Researcher: A leucine in one of the target's loops, right beside an aspartate, offers its backbone to our nanobody. The target is an MmcQ/YjbR family DNA-binding protein from a Saprospirales bacterium.

Target sequence: MDIVSFRDYVIEKKGVTEDLPFDESILAFRIGNKIFALTNLDAAEFSINLKGNPQDNITNREKYPEAVFPGYHMNKQHWNTVFPNKNLPAELFFQMVDQSFNLVYQSLPKKVRESLQK

Starting nanobody: QVQLVESGGGLVQAGDSLTLSCAASGRTSDVLYYGWFRQHPGKEREFVASIIWFLDRAYYADSVKGRFTISRDDVKNMVYLQMNSLKPEDTAVYYCAATTRIGRRTSVSRYDYWGQGTQVTVSS

This is the structural model for those sequences.
């Protein structure tokens, strides 16, 4: 998994946008102007910050301690820093991506969600 | 594999402008960064400019900021370096580079694909 492959997966989701919200190195992916994924383009290893259910986050961190960490510079109950290339099943990684997208999407006002379905 | 071919180098006078071109071919859809580096006589390669391909977002070394512009043509897979207000200290071999990996865009070691280089000489 690399950043270009990850981007190709998420950018095809309806309503996804991308920007550099803080500096020249942090790439954000948004749905309805809310962030669901973050990555540092200057990092030595590829990682993605993803939102997840707190119980799933605890389980995943215990089962995959080399790949799933409490979210760096984010709420640690709700966010993980995920290293998809450190013994993480690819299917689980895509499930974590989809969970992050869906959690953020469902947090949007109903009118915003309806406008994104077009 | 990505192949890169630079062109547009030459001899110019201080204060002149020059445009370098880089033609990219091969698996260009996988490229994250294109960059320009330069090598002064007897020195190591140094960062000049980079572009995040899919965002069309540029970043510059302090020594060239405001004088140089990196740009792209994604239809032709071309990367350009417009160099304005050239100085004798800009004299170097200029290299186009590309990488598919994350990493510090200013680090030579993060770029896997390199062109042959094109000489730019700025006389006083």
């Amino acid at each position: 998994m690399d950043i270009v492959s990850f981007r190709d997966y998420v950018i095809e989701k309806k309503g996804v946008t991308e920007d550099l919200p803080f500096d020249e190195s942090i790439l954000a992916f948004r749905i309805g102007n809310k962030i669901f994924a973050l990555t540092n383009l200057d990092a030595a290893e590829f990682s993605i910050n993803l939102k997840g259910n707190p119980q799933d986050n605890i389980t995943n961190r215990e089962k995959y301690p080399e790949a799933v960490f409490p979210g760096y510079h984010m709420n640690k109950q709700h966010w993980n820093t995920v290293f998809p290339n450190k013994n993480l099943p690819a299917e689980l990684f895509f499930q974590m991506v989809d969970q992050s997208f869906n959690l953020v999407y469902q947090s949007l006002p109903k009118k915003v969600r309806e406008s994104l379905q077009k | 594999q990505v192949q890169l071919v630079e062109s547009g180098g030459g001899l110019v006078q201080a204060g002149d402008s020059l445009t370098l071109s880089c033609a990219a071919s091969g698996r260009t859809s996988d490229v994250l960064y294109y960059g320009w580096f330069r090598q002064h006589p007897g020195k190591e390669r140094e960062f000049v400019a980079s572009i995040i391909w899919f965002l069309d977002r540029a970043y510059y070394a302090d020594s060239v900021k405001g004088r140089f512009t990196i740009s792209r043509d994604d239809v032709k897979n071309m990367v350009y370096l417009q160099m304005n207000s050239l100085k004798p200290e800009d004299t170097a071999v200029y290299y186009c580079a590309a990488t598919t990996r994350i990493g510090r865009r200013t680090s030579v070691s993060r770029y896997d694909y390199w062109g042959q280089g094109t000489q730019v000489t700025v006389s006083s």

Modeller: That leucine is the target's L41, next to D42. The site also includes helix residues I3, V4 and R7, strand residues E18 and L27, and loop residues L20, E24 and A43 to F46. Numbering is sequential along each chain, without an antibody scheme. All structures and substitution effects here are computed, not measured. Each design is compared with the parent sequence, the best so far.

Researcher: In the binder's CDR1, Y33 hydrogen-bonds to the target's L41 backbone. How does Y33F change predicted affinity?

Modeller: It holds about steady. F33 only grazes L41, while the binder's R105 gains a salt bridge with target D42. The hydroxyl seems dispensable, or the new bridge compensates. Y33 stays.

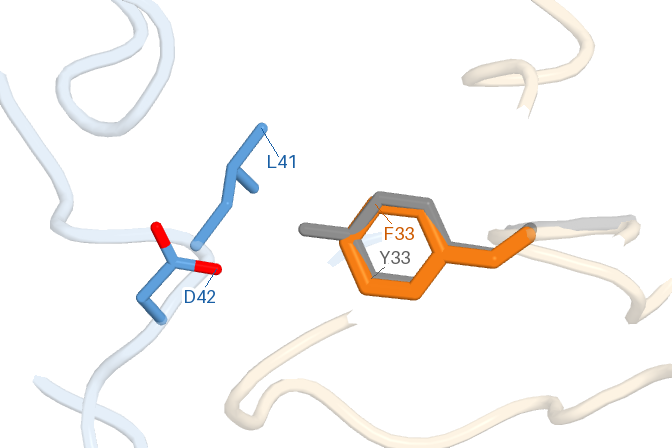
Y33F near target L41 and D42, with the old side chain gray, the new one orange and target residues blue. Throughout, dashed lines are the polar contacts of just the one model drawn; the text goes by what most predictions agree on, which may be fewer bonds.

Researcher: F54, in CDR2, rests against the target's R7, E18 and L27. Can I order F54D without losing binding?

Modeller: No, predicted binding drops sharply, and no reliable pose emerges. Aspartate probably cannot replace the ring's broad nonpolar contact, and it would bring negative charge near E18.

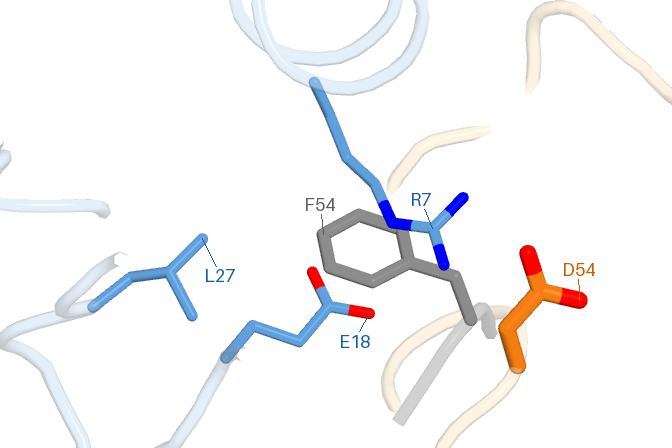
F54D laid onto the parent's pose, with target R7, E18 and L27.

Researcher: D30, in CDR1, just brushes the target's V4. I only have budget for improvements. Does D30S qualify?

Modeller: It qualifies; predicted binding rises substantially, so D30S enters the parent sequence. S30 still only brushes V4, though the binder's R104 now packs against target D42. These contacts hardly explain so large a gain. Shedding a negative charge near an acidic site may help.

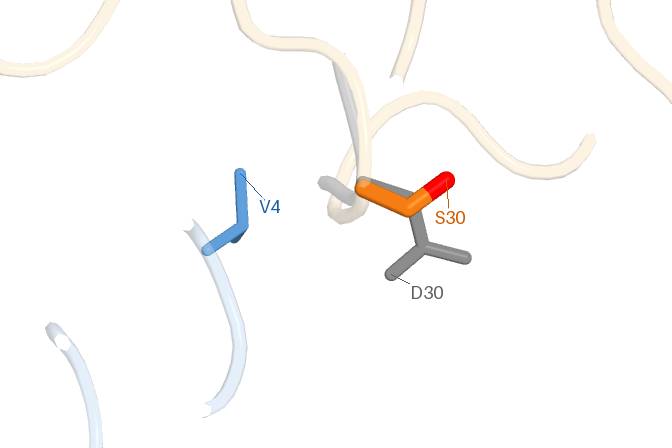
D30S beside target V4.

Researcher: Its neighbour S29 also makes only marginal contact with target V4. What does S29G do?

Modeller: Predicted affinity is essentially unchanged. Glycine remains at the fringe of V4, suggesting that the serine side chain contributes little. The parent keeps S29.

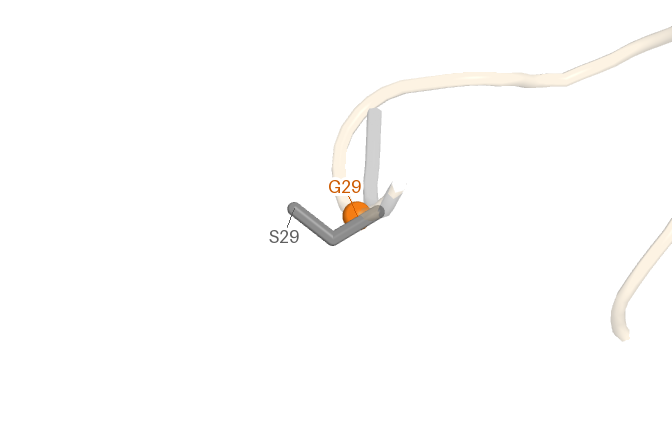
S29G, with no target residue close enough to draw.

Researcher: R57, in CDR2, lies against the target's L20 and forms a salt bridge with E24. Is R57I safe to order?

Modeller: No, binding is predicted to drop. Isoleucine keeps the L20 contact but cannot pair with E24, so the missing charge is the likely cost.

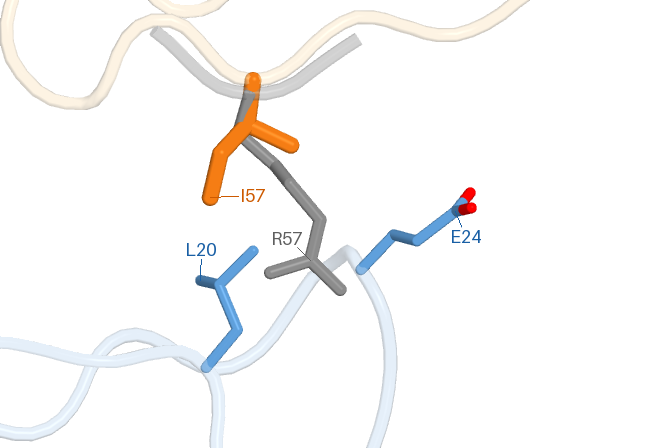
R57I with target L20 and E24.

Researcher: I102, in CDR3, nestles among the target's I3, L41, A43, E45 and F46. Does I102V earn a place in my budget?

Modeller: It does; predicted binding goes up, and I102V joins the parent sequence. Valine keeps all those contacts except A43. The binder's L32 and I52 now reach target L41, and R57 hydrogen-bonds to the target's D23 backbone. One less carbon may let the surrounding loops settle closer.

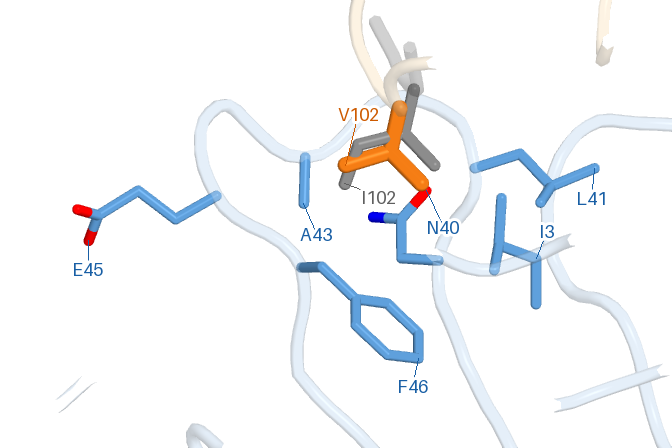
I102V among target I3, L41, A43, E45 and F46.

Researcher: Back in CDR2, L55 sits against the target's E18 and L20. Describe the effect of L55F.

Modeller: Predicted affinity falls steeply. The ring adds contact with target D19, but the binder loses L32 against L41, F54 against E18, and R57's bond to D23. The extra bulk probably displaces neighbouring parts of the interface.

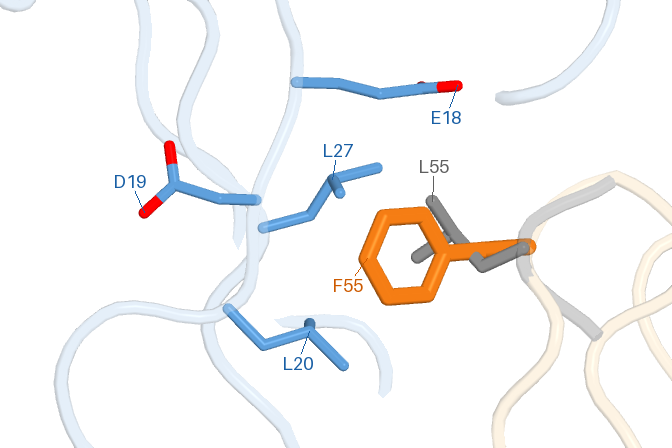
L55F with target E18, D19, L20 and L27.

Researcher: G103, in CDR3, forms backbone-to-backbone hydrogen bonds with the target's L41 and A43. Can I order G103Q without worry?

Modeller: No, expect much weaker binding. The design has no dependable pose. Such close backbone pairing may leave no room for a side chain, or require angles that glycine adopts most easily.

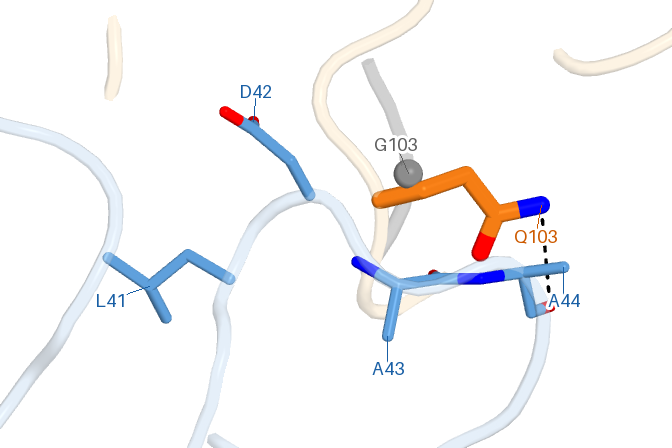
G103Q beside target L41, D42, A43 and A44.

Researcher: Would F54Y count as an improvement? It adds a hydroxyl to the binder ring that covers target R7, E18 and L27.

Modeller: It wouldn't; predicted binding goes far down, with no trustworthy placement. As with aspartate, polar oxygen seems unwelcome here. The hydroxyl could be crowded, or buried without a partner.

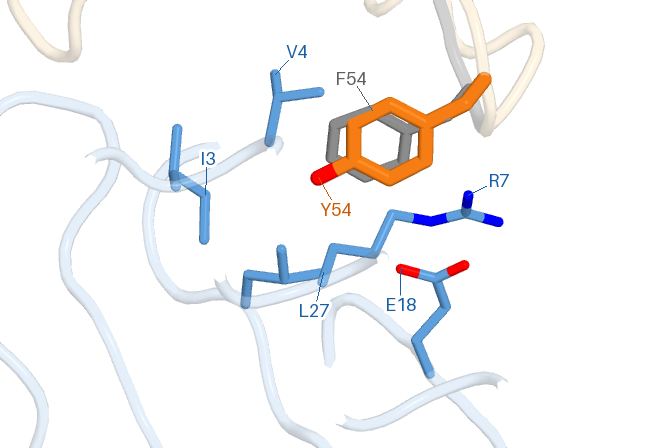
F54Y with target I3, V4, R7, E18 and L27.

Researcher: In the current parent, Y33 only skims the target's L41 and D42. What is predicted for Y33W?

Modeller: Affinity is predicted to fall heavily. Tryptophan packs against L41, and the binder's R105 gains packing and a backbone hydrogen bond with target E24. However, L32 and I52 lose L41, and R57 loses D23. The wide, rigid ring probably wins its contact at other residues' expense.

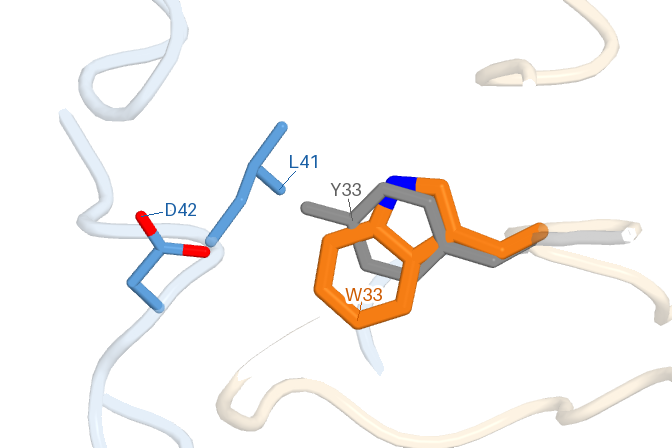
Y33W with target L41 and D42.

Researcher: R105, in CDR3, makes salt bridges with both E24 and D42 of the target. Would binding survive R105V?

Modeller: Predicted binding drops drastically, and the complex has no convincing arrangement. Valine is short and neutral, so it presumably cannot link those acidic loops as arginine does.

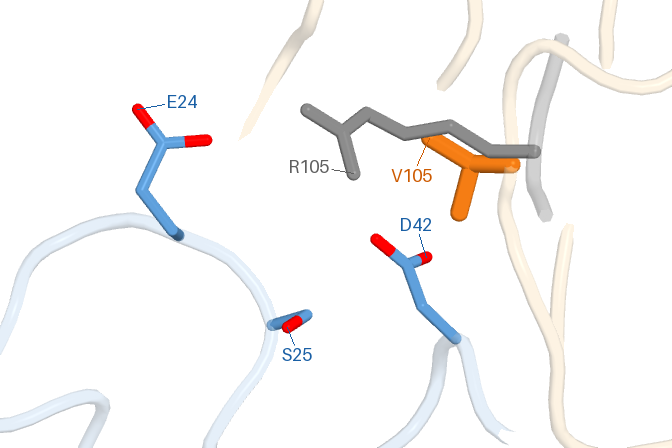
R105V laid onto the parent's pose, with target E24, S25 and D42.

Researcher: G103L puts a nonpolar side chain where the binder's glycine pairs with the target's L41 and A43 backbone. Is it worth funding?

Modeller: No; predicted binding is far lower, again without a credible pose. Polar glutamine and nonpolar leucine fare alike, which points to space or backbone shape as the constraint.

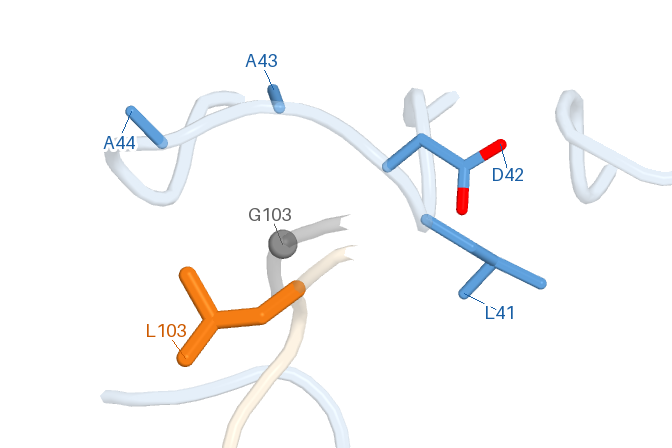
G103L beside target L41, D42, A43 and A44.

Researcher: T100, in CDR3, has only glancing contact with the target's D2 and I3. How does affinity respond to T100V?

Modeller: Predicted affinity falls. Valine makes the same faint contacts, so they don't explain the decline. Threonine's hydroxyl might support the loop's shape or favor exposure to water.

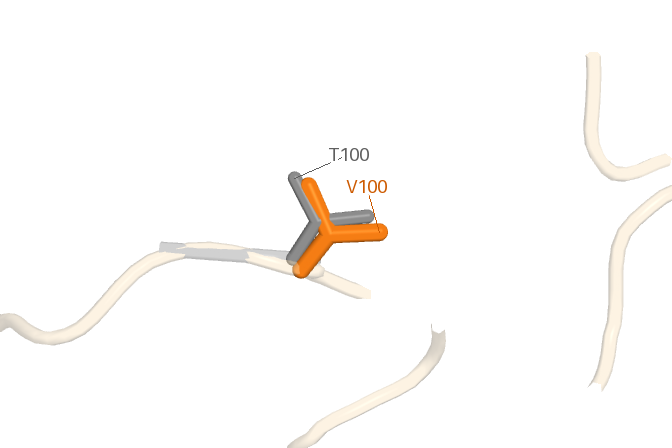
T100V, with no target residue near enough to show.

Researcher: The binder's Y33 still sits at the edge of target L41 and D42. Can I order Y33R without sacrificing binding?

Modeller: Yes, binding is predicted to improve, and Y33R goes into the parent sequence. Arginine packs against L41, hydrogen-bonds to its backbone and forms a salt bridge with D42. The binder's R104 also gains backbone pairing with D42, and R105 packs against target E24. A slender, flexible, positive side chain seems to suit this spot better than any of the rings.

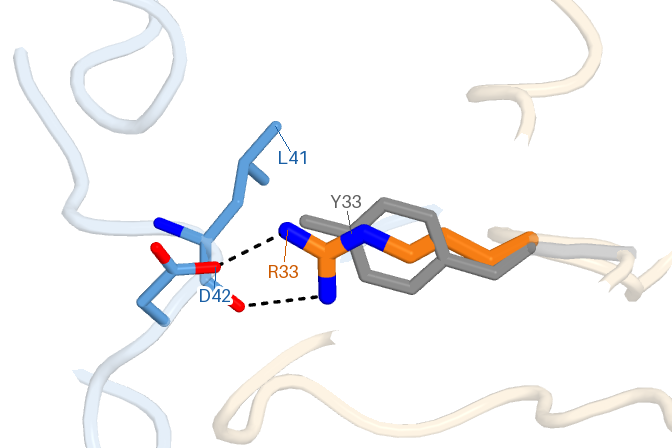
Y33R with target L41 and D42.

Researcher: The binder's V102 contacts the target's I3, L41, E45 and F46. Does V102N make my list of improvements?

Modeller: It doesn't; predicted binding goes down. Asparagine hydrogen-bonds to the target's N40 backbone but keeps only F46 of the earlier packing partners. The binder's R33 also loses its packing and hydrogen bond with L41. One polar bond apparently cannot repay the lost hydrophobic fit.

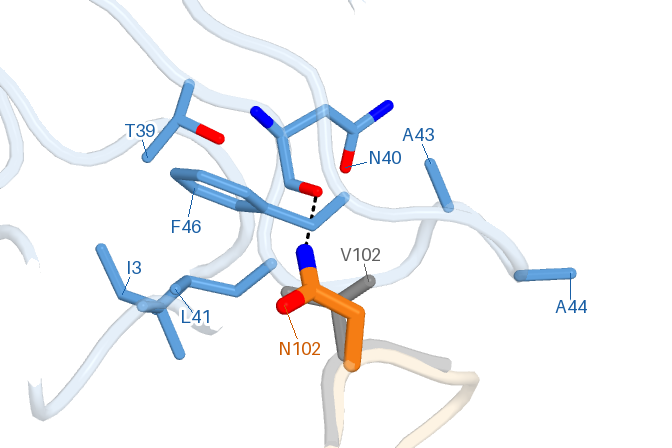
V102N among target I3, N40, L41 and F46.

Researcher: What about G103Y, an aromatic ring where the binder's backbone bonds to target L41 and A43?

Modeller: Predicted affinity plunges, and the binder's position is uncertain. Like glutamine and leucine, tyrosine probably obstructs the close approach that glycine allows.

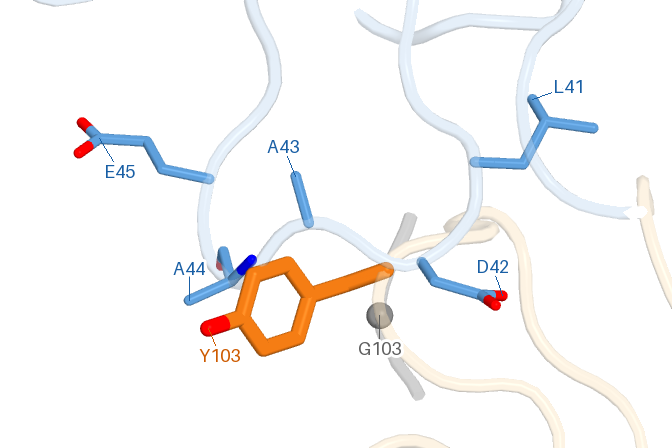
G103Y laid onto the parent's pose, with target L41 through E45.

Researcher: R110, in CDR3, hydrogen-bonds to the target's A44 backbone. Is R110F a safe order?

Modeller: Yes, predicted binding holds about steady. Phenylalanine packs against A44 instead. The binder's Y59 gains a hydrogen bond to the target's E24 backbone, while R105 loses its packing there. The exchanges seem to balance, and the parent retains R110.

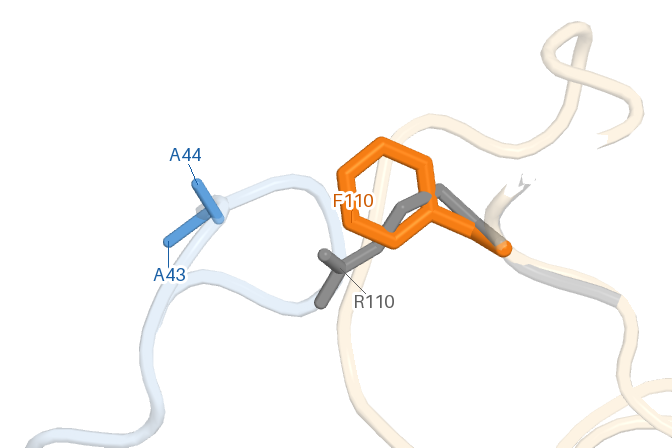
R110F near target A43 and A44.

Researcher: V102L enlarges the binder side chain lodged among target I3, L41, E45 and F46. Does it qualify for my budget?

Modeller: It doesn't; predicted binding declines severely. Leucine keeps I3, L41 and F46 but loses E45. The binder's R33 loses its packing and hydrogen bond with L41, and R104 loses its backbone pairing with D42. Leucine branches farther from the backbone than valine or isoleucine, and may wedge the surfaces apart.

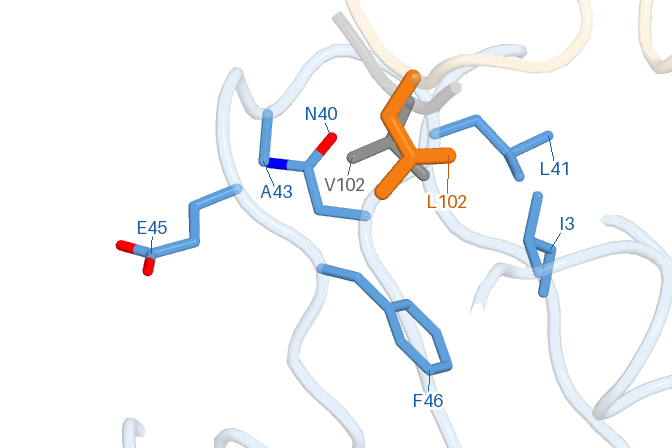
V102L among target I3, L41, A43, E45 and F46.

Researcher: Which design comes out best overall?

Modeller: D30S+Y33R+I102V, with a confidently modelled interface and predicted binding far above the start.

Its sequence: QVQLVESGGGLVQAGDSLTLSCAASGRTSSVLRYGWFRQHPGKEREFVASIIWFLDRAYYADSVKGRFTISRDDVKNMVYLQMNSLKPEDTAVYYCAATTRVGRRTSVSRYDYWGQGTQVTVSS

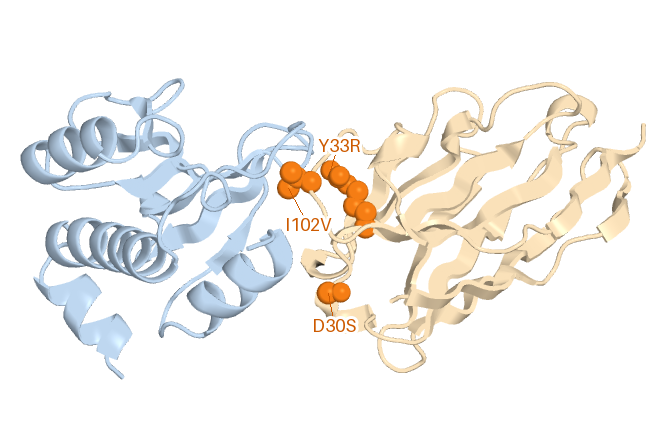
The whole final complex, with the target pale blue, the binder pale orange and the side chains that differ from the start as orange spheres.

Researcher: What does this target want from a binder?

Modeller: The predictions favor a close fit along the target's L41 to F46 loop. Binder G103 pairs with that backbone, and every replacement tried is heavily penalized. Position 102 prefers a compact, beta-branched hydrophobic residue against target I3, L41 and F46. Valine beats isoleucine, while asparagine and especially leucine do worse than valine.

They also favor positive charge facing the target's acids: binder R33 at D42, and R105 spanning E24 and D42. Arginine beats isoleucine at 57, although its E24 salt bridge is absent from the final model. In CDR2, F54 supplies a plain aromatic ring against target R7, E18 and L27, and L55 a moderately sized hydrophobe against E18 and L20.

At the binder's edge, serine is preferred to aspartate at 30 and threonine to valine at 100, for unclear reasons, while 29 and 110 tolerate the substitutions tried. The predictions argue against polar groups at 54, a larger ring at 33, an aromatic at 55, and removing the charge at 105.